# Side-chain substitutions in a minibinder against an actinomycete recombinase

The target was a recombinase family protein from Actinomycetes, possibly a single domain of it.

Target sequence: MARTAILYARSNRRENVDRQVRELEEWCDRAGVVPVSTVAEVAIGVRASRRCKQVLMDAAAGLADLVLIRDVSRLSEDPAQLEQIIGEHRSRLAISREDRHH

Starting binder: MSYRIEISFPPTGEPDVVIIEMYIALGDDAPFVPVFNKEVRKKDIVKTIEERERKAEELFEELEQ

Modelled complex:
């Protein structure tokens, strides 16, 4: 049961975006999920970008089984917008978090 | 220890409802175990996710001791 994913990463700093991508790729390896596309965005702002919405539309169109993100704030820091875009695009989302304190 | 939250949609296509599921793995090689599964209204998506993430982080912090 190998699901496919679009990995989406967003932060205001390249280093943070690169770290998000690495973490998502590691999660895919452990979970047996196949990353078919990675969209990495260095951006300042609260609201979902056009690239973010395109990722959601692509997954909903069947280009991947899910969109994998670090947390929902990567899509939007505006709760009302976040709820709107989740309901509008209706793509399956997965949020993955690792405990890094051992 | 890690968690996964998935947001999906009921087969009926109800526009105001999503399914939120949460899974937890208690070790690097441990399987993900389901710990939460609810249909929630669209207006409750963000608060539900934030609440579940908070509970998972509290659990992980408690277990690290």
């Amino acid at each position: 049961m190998a699901r496919t994913a679009i990995l989406y990463a967003r932060s205001n700093r390249r280093e943070n975006v690169d770290r998000q991508v690495r973490e998502l790729e590691e999660w895919c390896d452990r979970a047996g999920v196949v990353p078919v596309s990675t969209v990495a965005e260095v951006a300042i702002g609260v609201r979902a970008s056009r690239r973010c919405k395109q990722v959601l539309m692509d997954a909903a169109a069947g280009l991947a089984d899910l969109v994998l993100i670090r947390d929902v704030s990567r899509l939007s820091e505006d709760p009302a917008q976040l709820e709107q875009i989740i309901g509008e695009h209706r793509s399956r989302l997965a949020i993955s978090r690792e405990d890094r304190h051992h | 220890m890690s968690y996964r939250i998935e947001i999906s949609f009921p087969p009926t296509g109800e526009p105001d409802v999503v399914i939120i599921e949460m899974y937890i793995a208690l070790g690097d090689d441990a399987p993900f175990v389901p710990v939460f599964n609810k249909e929630v209204r669209k207006k409750d998506i963000v608060k539900t996710i934030e609440e579940r993430e908070r509970k998972a982080e509290e659990l992980f912090e408690e277990l690290e001791q």

All structures and binding changes here were computed from predicted interfaces, not measured.

## Candidate 1

The binder received leucine in place of Arg41 and arginine in place of Glu64. Arg41, on the third strand, had no steady target contact, while the helix residue Glu64 lay against the target's His101, near its like-charged Asp99.

The pair yielded a binder predicted to grip more firmly than the starting design, and it became the running best. Arg64 kept the His101 contact and formed a salt bridge with Asp99, while Leu41 stayed out of the interface. Relief of charge repulsion was a plausible reason, though neither substitution was tried alone.

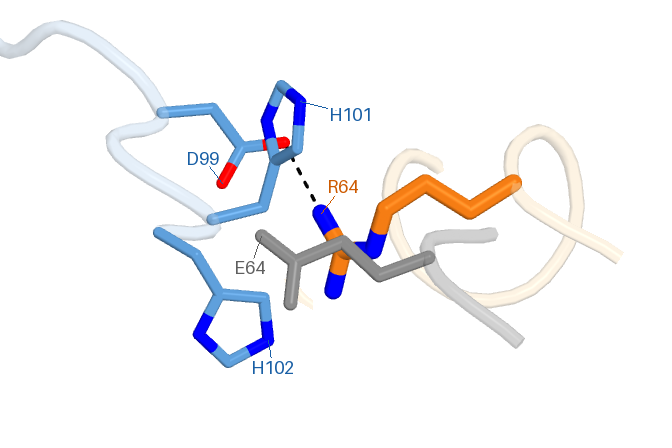
Arginine in place of Glu64 near target Asp99, His101 and His102, with the old side chain gray, the new one orange and target residues blue. Here and below, any dashes link polar atoms that lie close in one sampled model; some don't hold up in repeat predictions, and the text doesn't count them.

## Candidate 2

Lysine went in place of the binder's Glu53, a helix residue salt-bridged to the target's Arg97.

The predicted binding call was a large loss. No reliable bound structure emerged, probably because an attractive pair had become two neighboring positive charges.

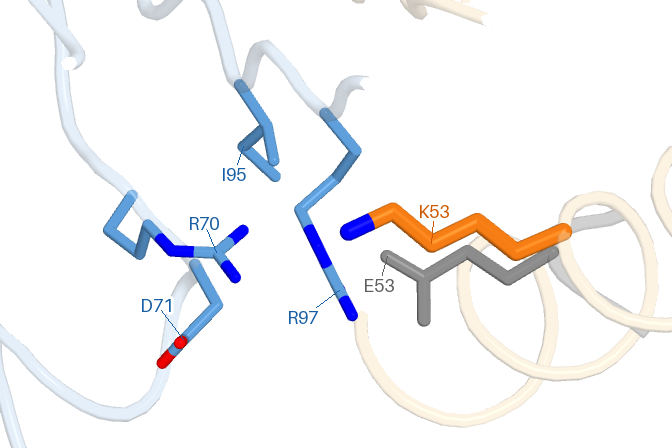
Lysine in place of Glu53, laid onto the earlier pose near target Arg70, Asp71 and Arg97.

## Candidate 3

The binder's first strand took glutamate in place of Ser2 and lysine in place of Arg4. Ser2 had hydrogen-bonded to the target's Arg30 and touched its Glu98. Arg4 had rested on the target's Trp27, close to its positive Arg3.

The modelled affinity trailed the running best's by a wide margin, and the binder could not be placed with confidence. Glu2 may have repelled Glu98, and lysine kept the unfavorable charge near Arg3, but their effects could not be separated.

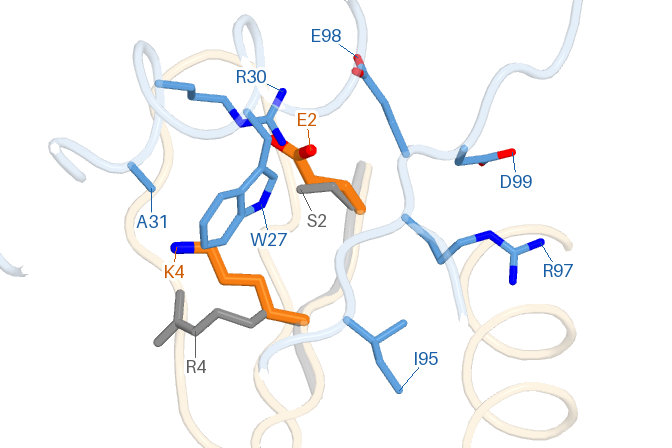
Glutamate in place of Ser2 and lysine in place of Arg4, laid onto the earlier pose near target Trp27, Arg30 and Glu98.

## Candidate 4

This candidate had tyrosine in place of Arg4, the binder residue lying against the target's Trp27 and near its Arg3.

It yielded a binder predicted to grip more firmly, and became the running best. Tyr4 packed against the target's Trp27 and Ser96. Elsewhere, the backbone of binder Gly27 and Asp28 gained hydrogen bonds to target Arg30, while binder Phe32 left Trp27. A neutral aromatic ring probably suited the tryptophan while ending the repulsion from Arg3.

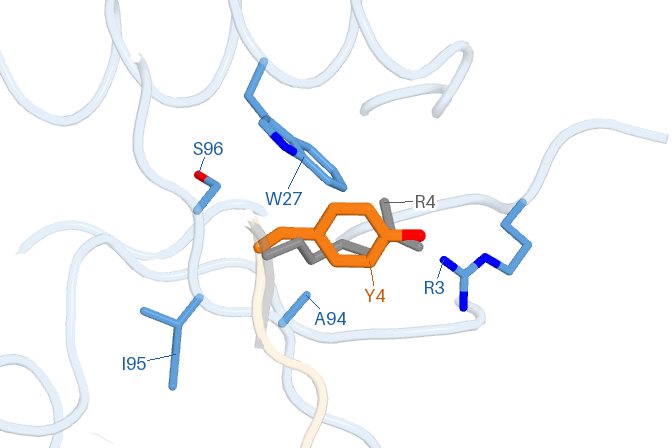
Tyrosine in place of Arg4, with target Arg3, Trp27 and Ser96.

## Candidate 5

Leucine was put in place of Val46, a binder helix residue that only grazed the target's Leu82.

The computed binding call was essentially no change, so valine stayed. Leu46 reached the target's Val72, Pro79 and Leu82, and binder Lys43 gained a backbone hydrogen bond to target Glu83. These added contacts brought no evident benefit.

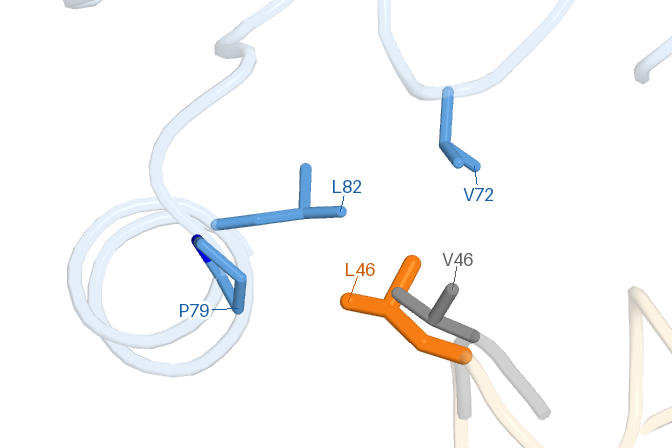
Leucine in place of Val46, with target Val72, Pro79 and Leu82.

## Candidate 6

The binder's first strand received aspartate in place of both Tyr4 and Ser8. Tyr4 had touched the target's Trp27 and Ser96, and Ser8 its Arg92.

The predicted affinity fell far below that of the running best, with no dependable binding mode. Losing the aromatic packing was a likely cause, and aspartate also favors strands poorly, but either substitution could have contributed.

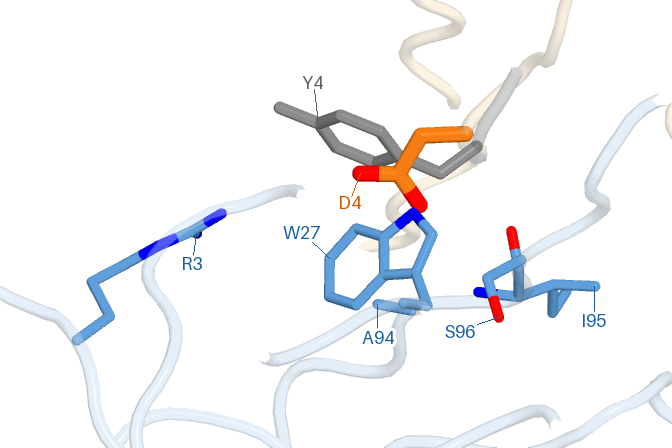
Aspartate in place of Tyr4, laid onto the earlier pose near target Arg3, Trp27 and Ser96.

## Candidate 7

Arginine went in place of Lys42, a binder loop residue resting against the target's Glu83.

The resulting binder was predicted to grip about as firmly as the running best, and was not kept. Arg42 made the same contact, so one long, positive side chain apparently served as well as another.

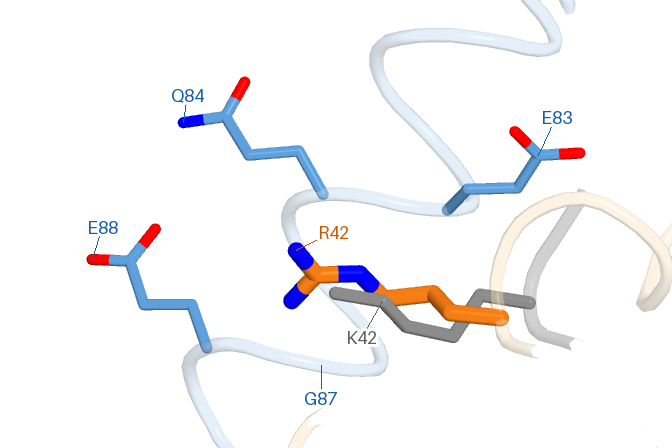
Arginine in place of Lys42, with target Glu83, Gln84, Gly87 and Glu88.

## Candidate 8

This candidate carried glutamine in place of the binder's Arg64, the salt-bridge partner of the target's Asp99.

The modelled call was no real change, and arginine stayed. Gln64 only brushed the target's His101, and binder Phe60 lost contact with Asp99. The salt bridge thus seemed dispensable. If position 64 drove the gain in candidate 1, removing the negative charge probably mattered most.

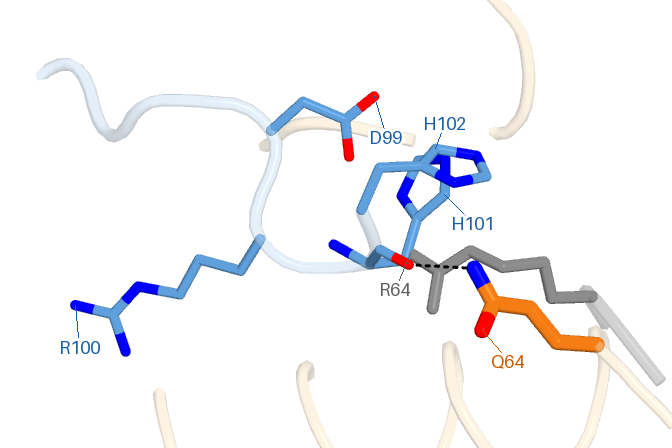
Glutamine in place of Arg64, with target Asp99, Arg100 and His101.

## Candidate 9

The binder took serine in place of Glu6 and glutamine in place of Phe9. Glu6, on the first strand, had formed salt bridges with the target's Arg3 and Arg92 and touched its Ala94. Phe9, in the following loop, had packed against the target's Ile86 and Arg90.

The computed affinity trailed the running best's badly. Ser6 hydrogen-bonded to Arg92 and Gln9 still touched Arg90, but the salt bridges and the Ile86 contact were gone. Among other shifts, binder Ile5 lost its packing on target Ile95. Both the lost charge and the lost hydrophobic ring may have hurt.

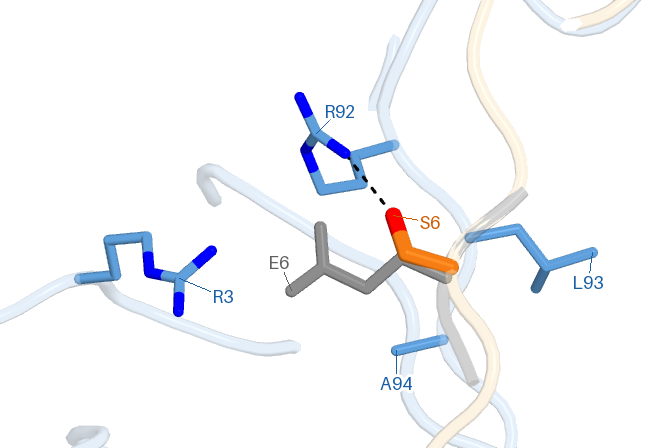
Serine in place of Glu6, with target Arg3, Arg92 and Ala94.

## Candidate 10

Aspartate went in place of Pro10, a binder loop residue in marginal contact with the target's Arg90.

This yielded a binder predicted to grip less firmly. Asp10 found no steady partner, and binder Phe9 came away from target Ile86, although binder Val46 and Ile49 gained some packing. The rigid proline may have held the loop so that Phe9 sat well.

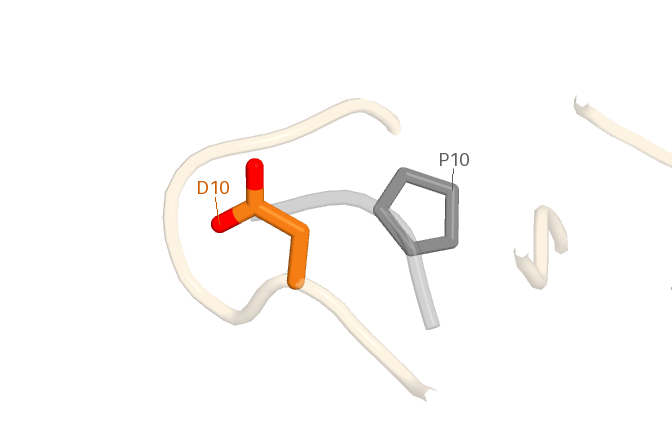
Aspartate in place of Pro10, with no target residue close enough to draw.

## Candidate 11

The substitution was tryptophan in place of the binder's Phe9, which lay against the target's Ile86 and Arg90.

The predicted binding call was a loss. Trp9 kept both contacts and added the target's Gly87, but binder Ile5 no longer packed against target Ile95. The bulkier ring may have nudged the first strand out of its preferred fit.

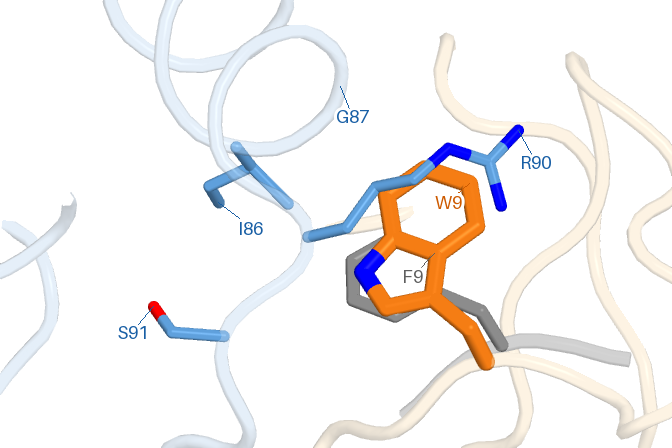
Tryptophan in place of Phe9, with target Ile86, Gly87 and Arg90.

## Candidate 12

Leucine was put in place of Lys42, the binder loop residue touching the target's Glu83.

The modelled affinity exceeded that of the running best, and the substitution was carried forward. Leu42 packed against Glu83, Ile86 and Gly87 on the target's helix. Neither lysine nor arginine had formed a salt bridge here, so covering this partly nonpolar surface was probably worth more than a positive charge.

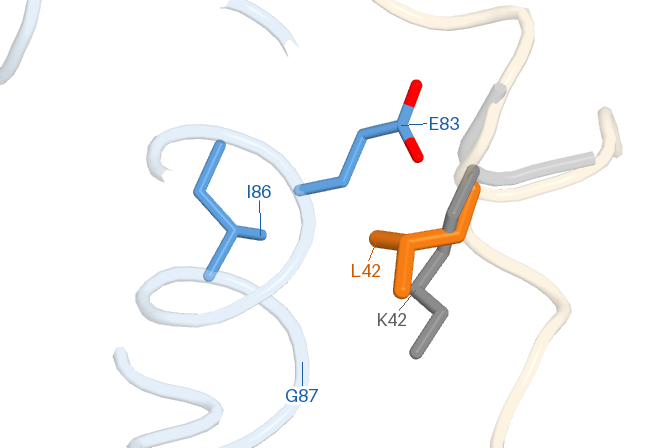
Leucine in place of Lys42, with target Glu83, Ile86 and Gly87.

## Candidate 13

The binder received histidine in place of Tyr4 and glycine in place of Asp44. Tyr4 had packed against the target's Trp27 and Ser96, whereas the loop residue Asp44 had no lasting target contact.

The pair was predicted to grip far less firmly, and gave no trustworthy complex. The smaller, more polar histidine may have covered Trp27 poorly, or glycine may have loosened the approach to the binder's helix.

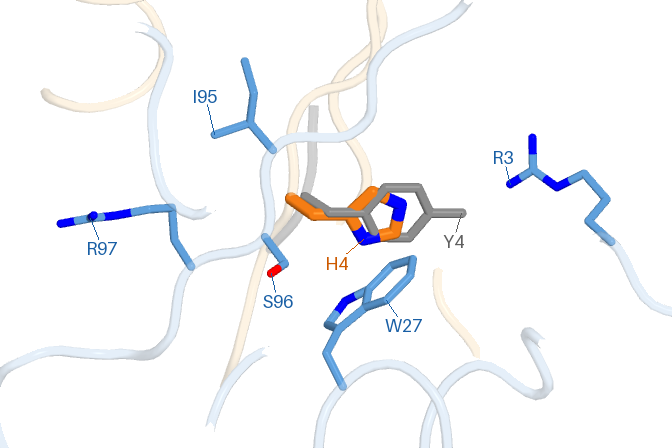
Histidine in place of Tyr4, laid onto the earlier pose near target Arg3, Trp27 and Ser96.

## Candidate 14

Leucine in place of Val46 was tried again, now with Leu42 in the binder. The valine still only grazed the target's Leu82.

The computed call was a large loss. The binder adopted a different pose, with Leu46 against the target's Lys53 and Leu56. Crowding between the two binder leucines was conceivable, but the contacts did not establish why a previously neutral substitution now cost so much.

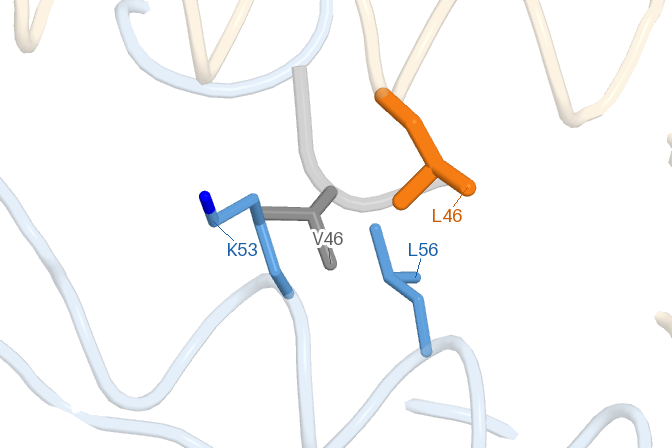
Leucine in place of Val46 near target Lys53 and Leu56, with the old binder laid onto the new pose.

## Candidate 15

Glutamate went in place of Lys38, on the binder's third strand and without steady target contact.

The predicted affinity roughly equalled the running best's, and lysine stayed. Glu38 also made no contact, which likely explained why reversing the charge mattered so little.

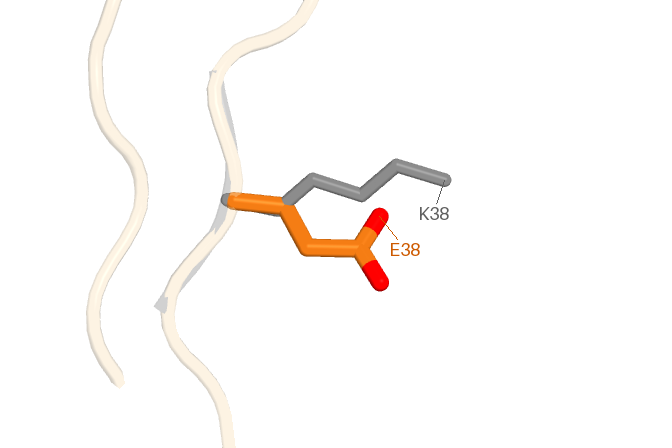
Glutamate in place of Lys38, with no target residue near enough to show.

## Candidate 16

This candidate had valine in place of Ile20, a residue on the binder's second strand that did not engage the target.

It was predicted to grip about as firmly, and was not kept. Val20 likewise stayed clear of the interface. Binder Glu6 shifted its packing from target Ala94 to Arg92, and binder Val46 settled against target Leu82, apparently with little consequence.

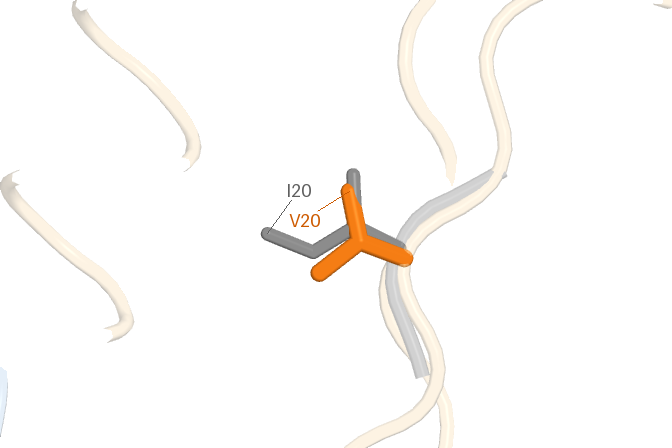
Valine in place of Ile20, with no target residue within drawing range.

## Candidate 17

The binder's first strand took aspartate in place of Tyr3 and isoleucine in place of Glu6. Tyr3 had packed against the target's Arg97 and paired with its backbone, while Glu6 had bridged the target's Arg3 and Arg92.

The modelled call was a heavy loss, with no credible docking arrangement. Isoleucine could not form salt bridges, and aspartate may have weakened the strand pairing, but their shares of the loss remained unknown.

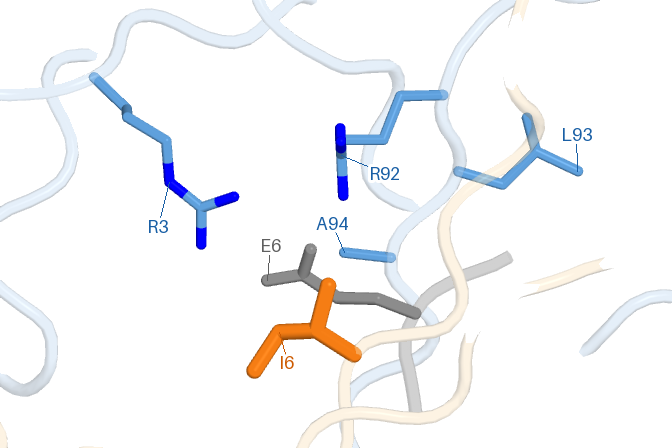
Isoleucine in place of Glu6, laid onto the earlier pose near target Arg3, Arg92 and Ala94.

## Candidate 18

Tryptophan alone went in place of the binder's Glu6, which paired with the target's Arg3 and Arg92 and touched its Ala94.

The expected affinity trailed far behind the running best's. Trp6 packed against all three residues plus target Leu66, and binder Ile49 gained contact with target Ile95, but both salt bridges vanished. This single substitution suggested that extra packing could not replace a negative charge between two arginines.

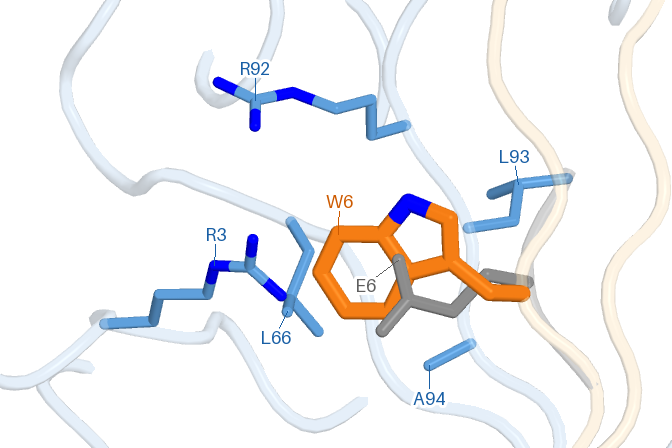
Tryptophan in place of Glu6, with target Arg3, Leu66, Arg92 and Ala94.

## Candidate 19

The binder received phenylalanine in place of Glu6 and serine in place of Arg64. Glu6 had bridged the target's Arg3 and Arg92, while Arg64 had paired with its Asp99 and touched its His101.

The result was predicted to grip far less firmly, and its position on the target was uncertain. Given candidates 8 and 18, losing Glu6 was the likelier cause, though neither substitution was isolated.

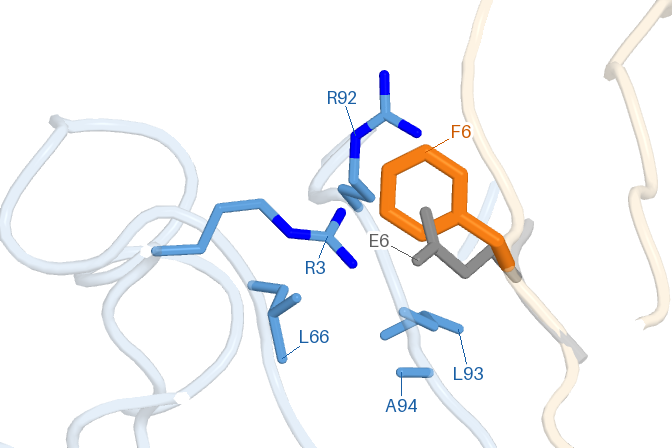
Phenylalanine in place of Glu6, laid onto the earlier pose near target Arg3, Arg92 and Ala94.

## The overall best design

Candidate 12 was the overall best, carrying Tyr4, Leu41, Leu42 and Arg64. Its interface was modelled with confidence, and its predicted binding was far better than the starting design's.

Final binder: MSYYIEISFPPTGEPDVVIIEMYIALGDDAPFVPVFNKEVLLKDIVKTIEERERKAEELFEELRQ

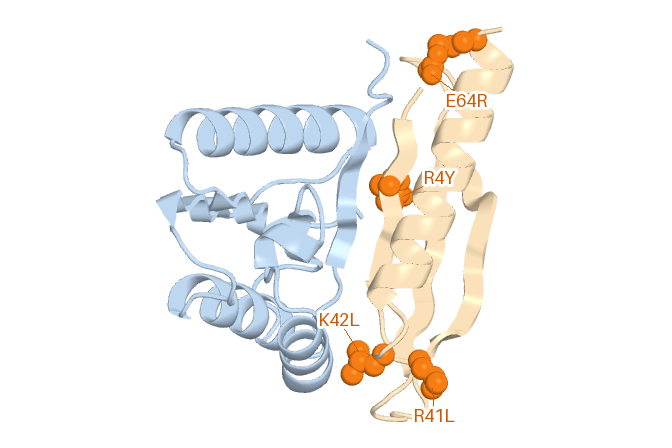
The final complex, with the target pale blue, the binder pale orange and side chains that differ from the start as orange spheres.

## What this target wants from a binder

The predictions favored a binder strand paired with the target's strand, with binder residues 1, 3, 5 and 7 hydrogen-bonding to the backbone of target Asp99, Arg97, Ile95 and Leu93. Along it, they favored tyrosine at position 4 against target Trp27, and glutamate at position 6 between target Arg3 and Arg92. Every candidate lacking that glutamate fared far worse.

Around the target's Ile86, they favored hydrophobic side chains of moderate size: the binder's Phe9, apparently supported by Pro10, along with Leu42 and Ile45. Near target Asp99, binder position 64 did about equally well with arginine or glutamine, so avoiding a negative charge seemed sufficient.

The predictions disfavored lysine at binder position 53 near target Arg97, tryptophan at 6 or 9, and leucine at 46 once Leu42 was present. More contacts alone did not reliably improve predicted binding.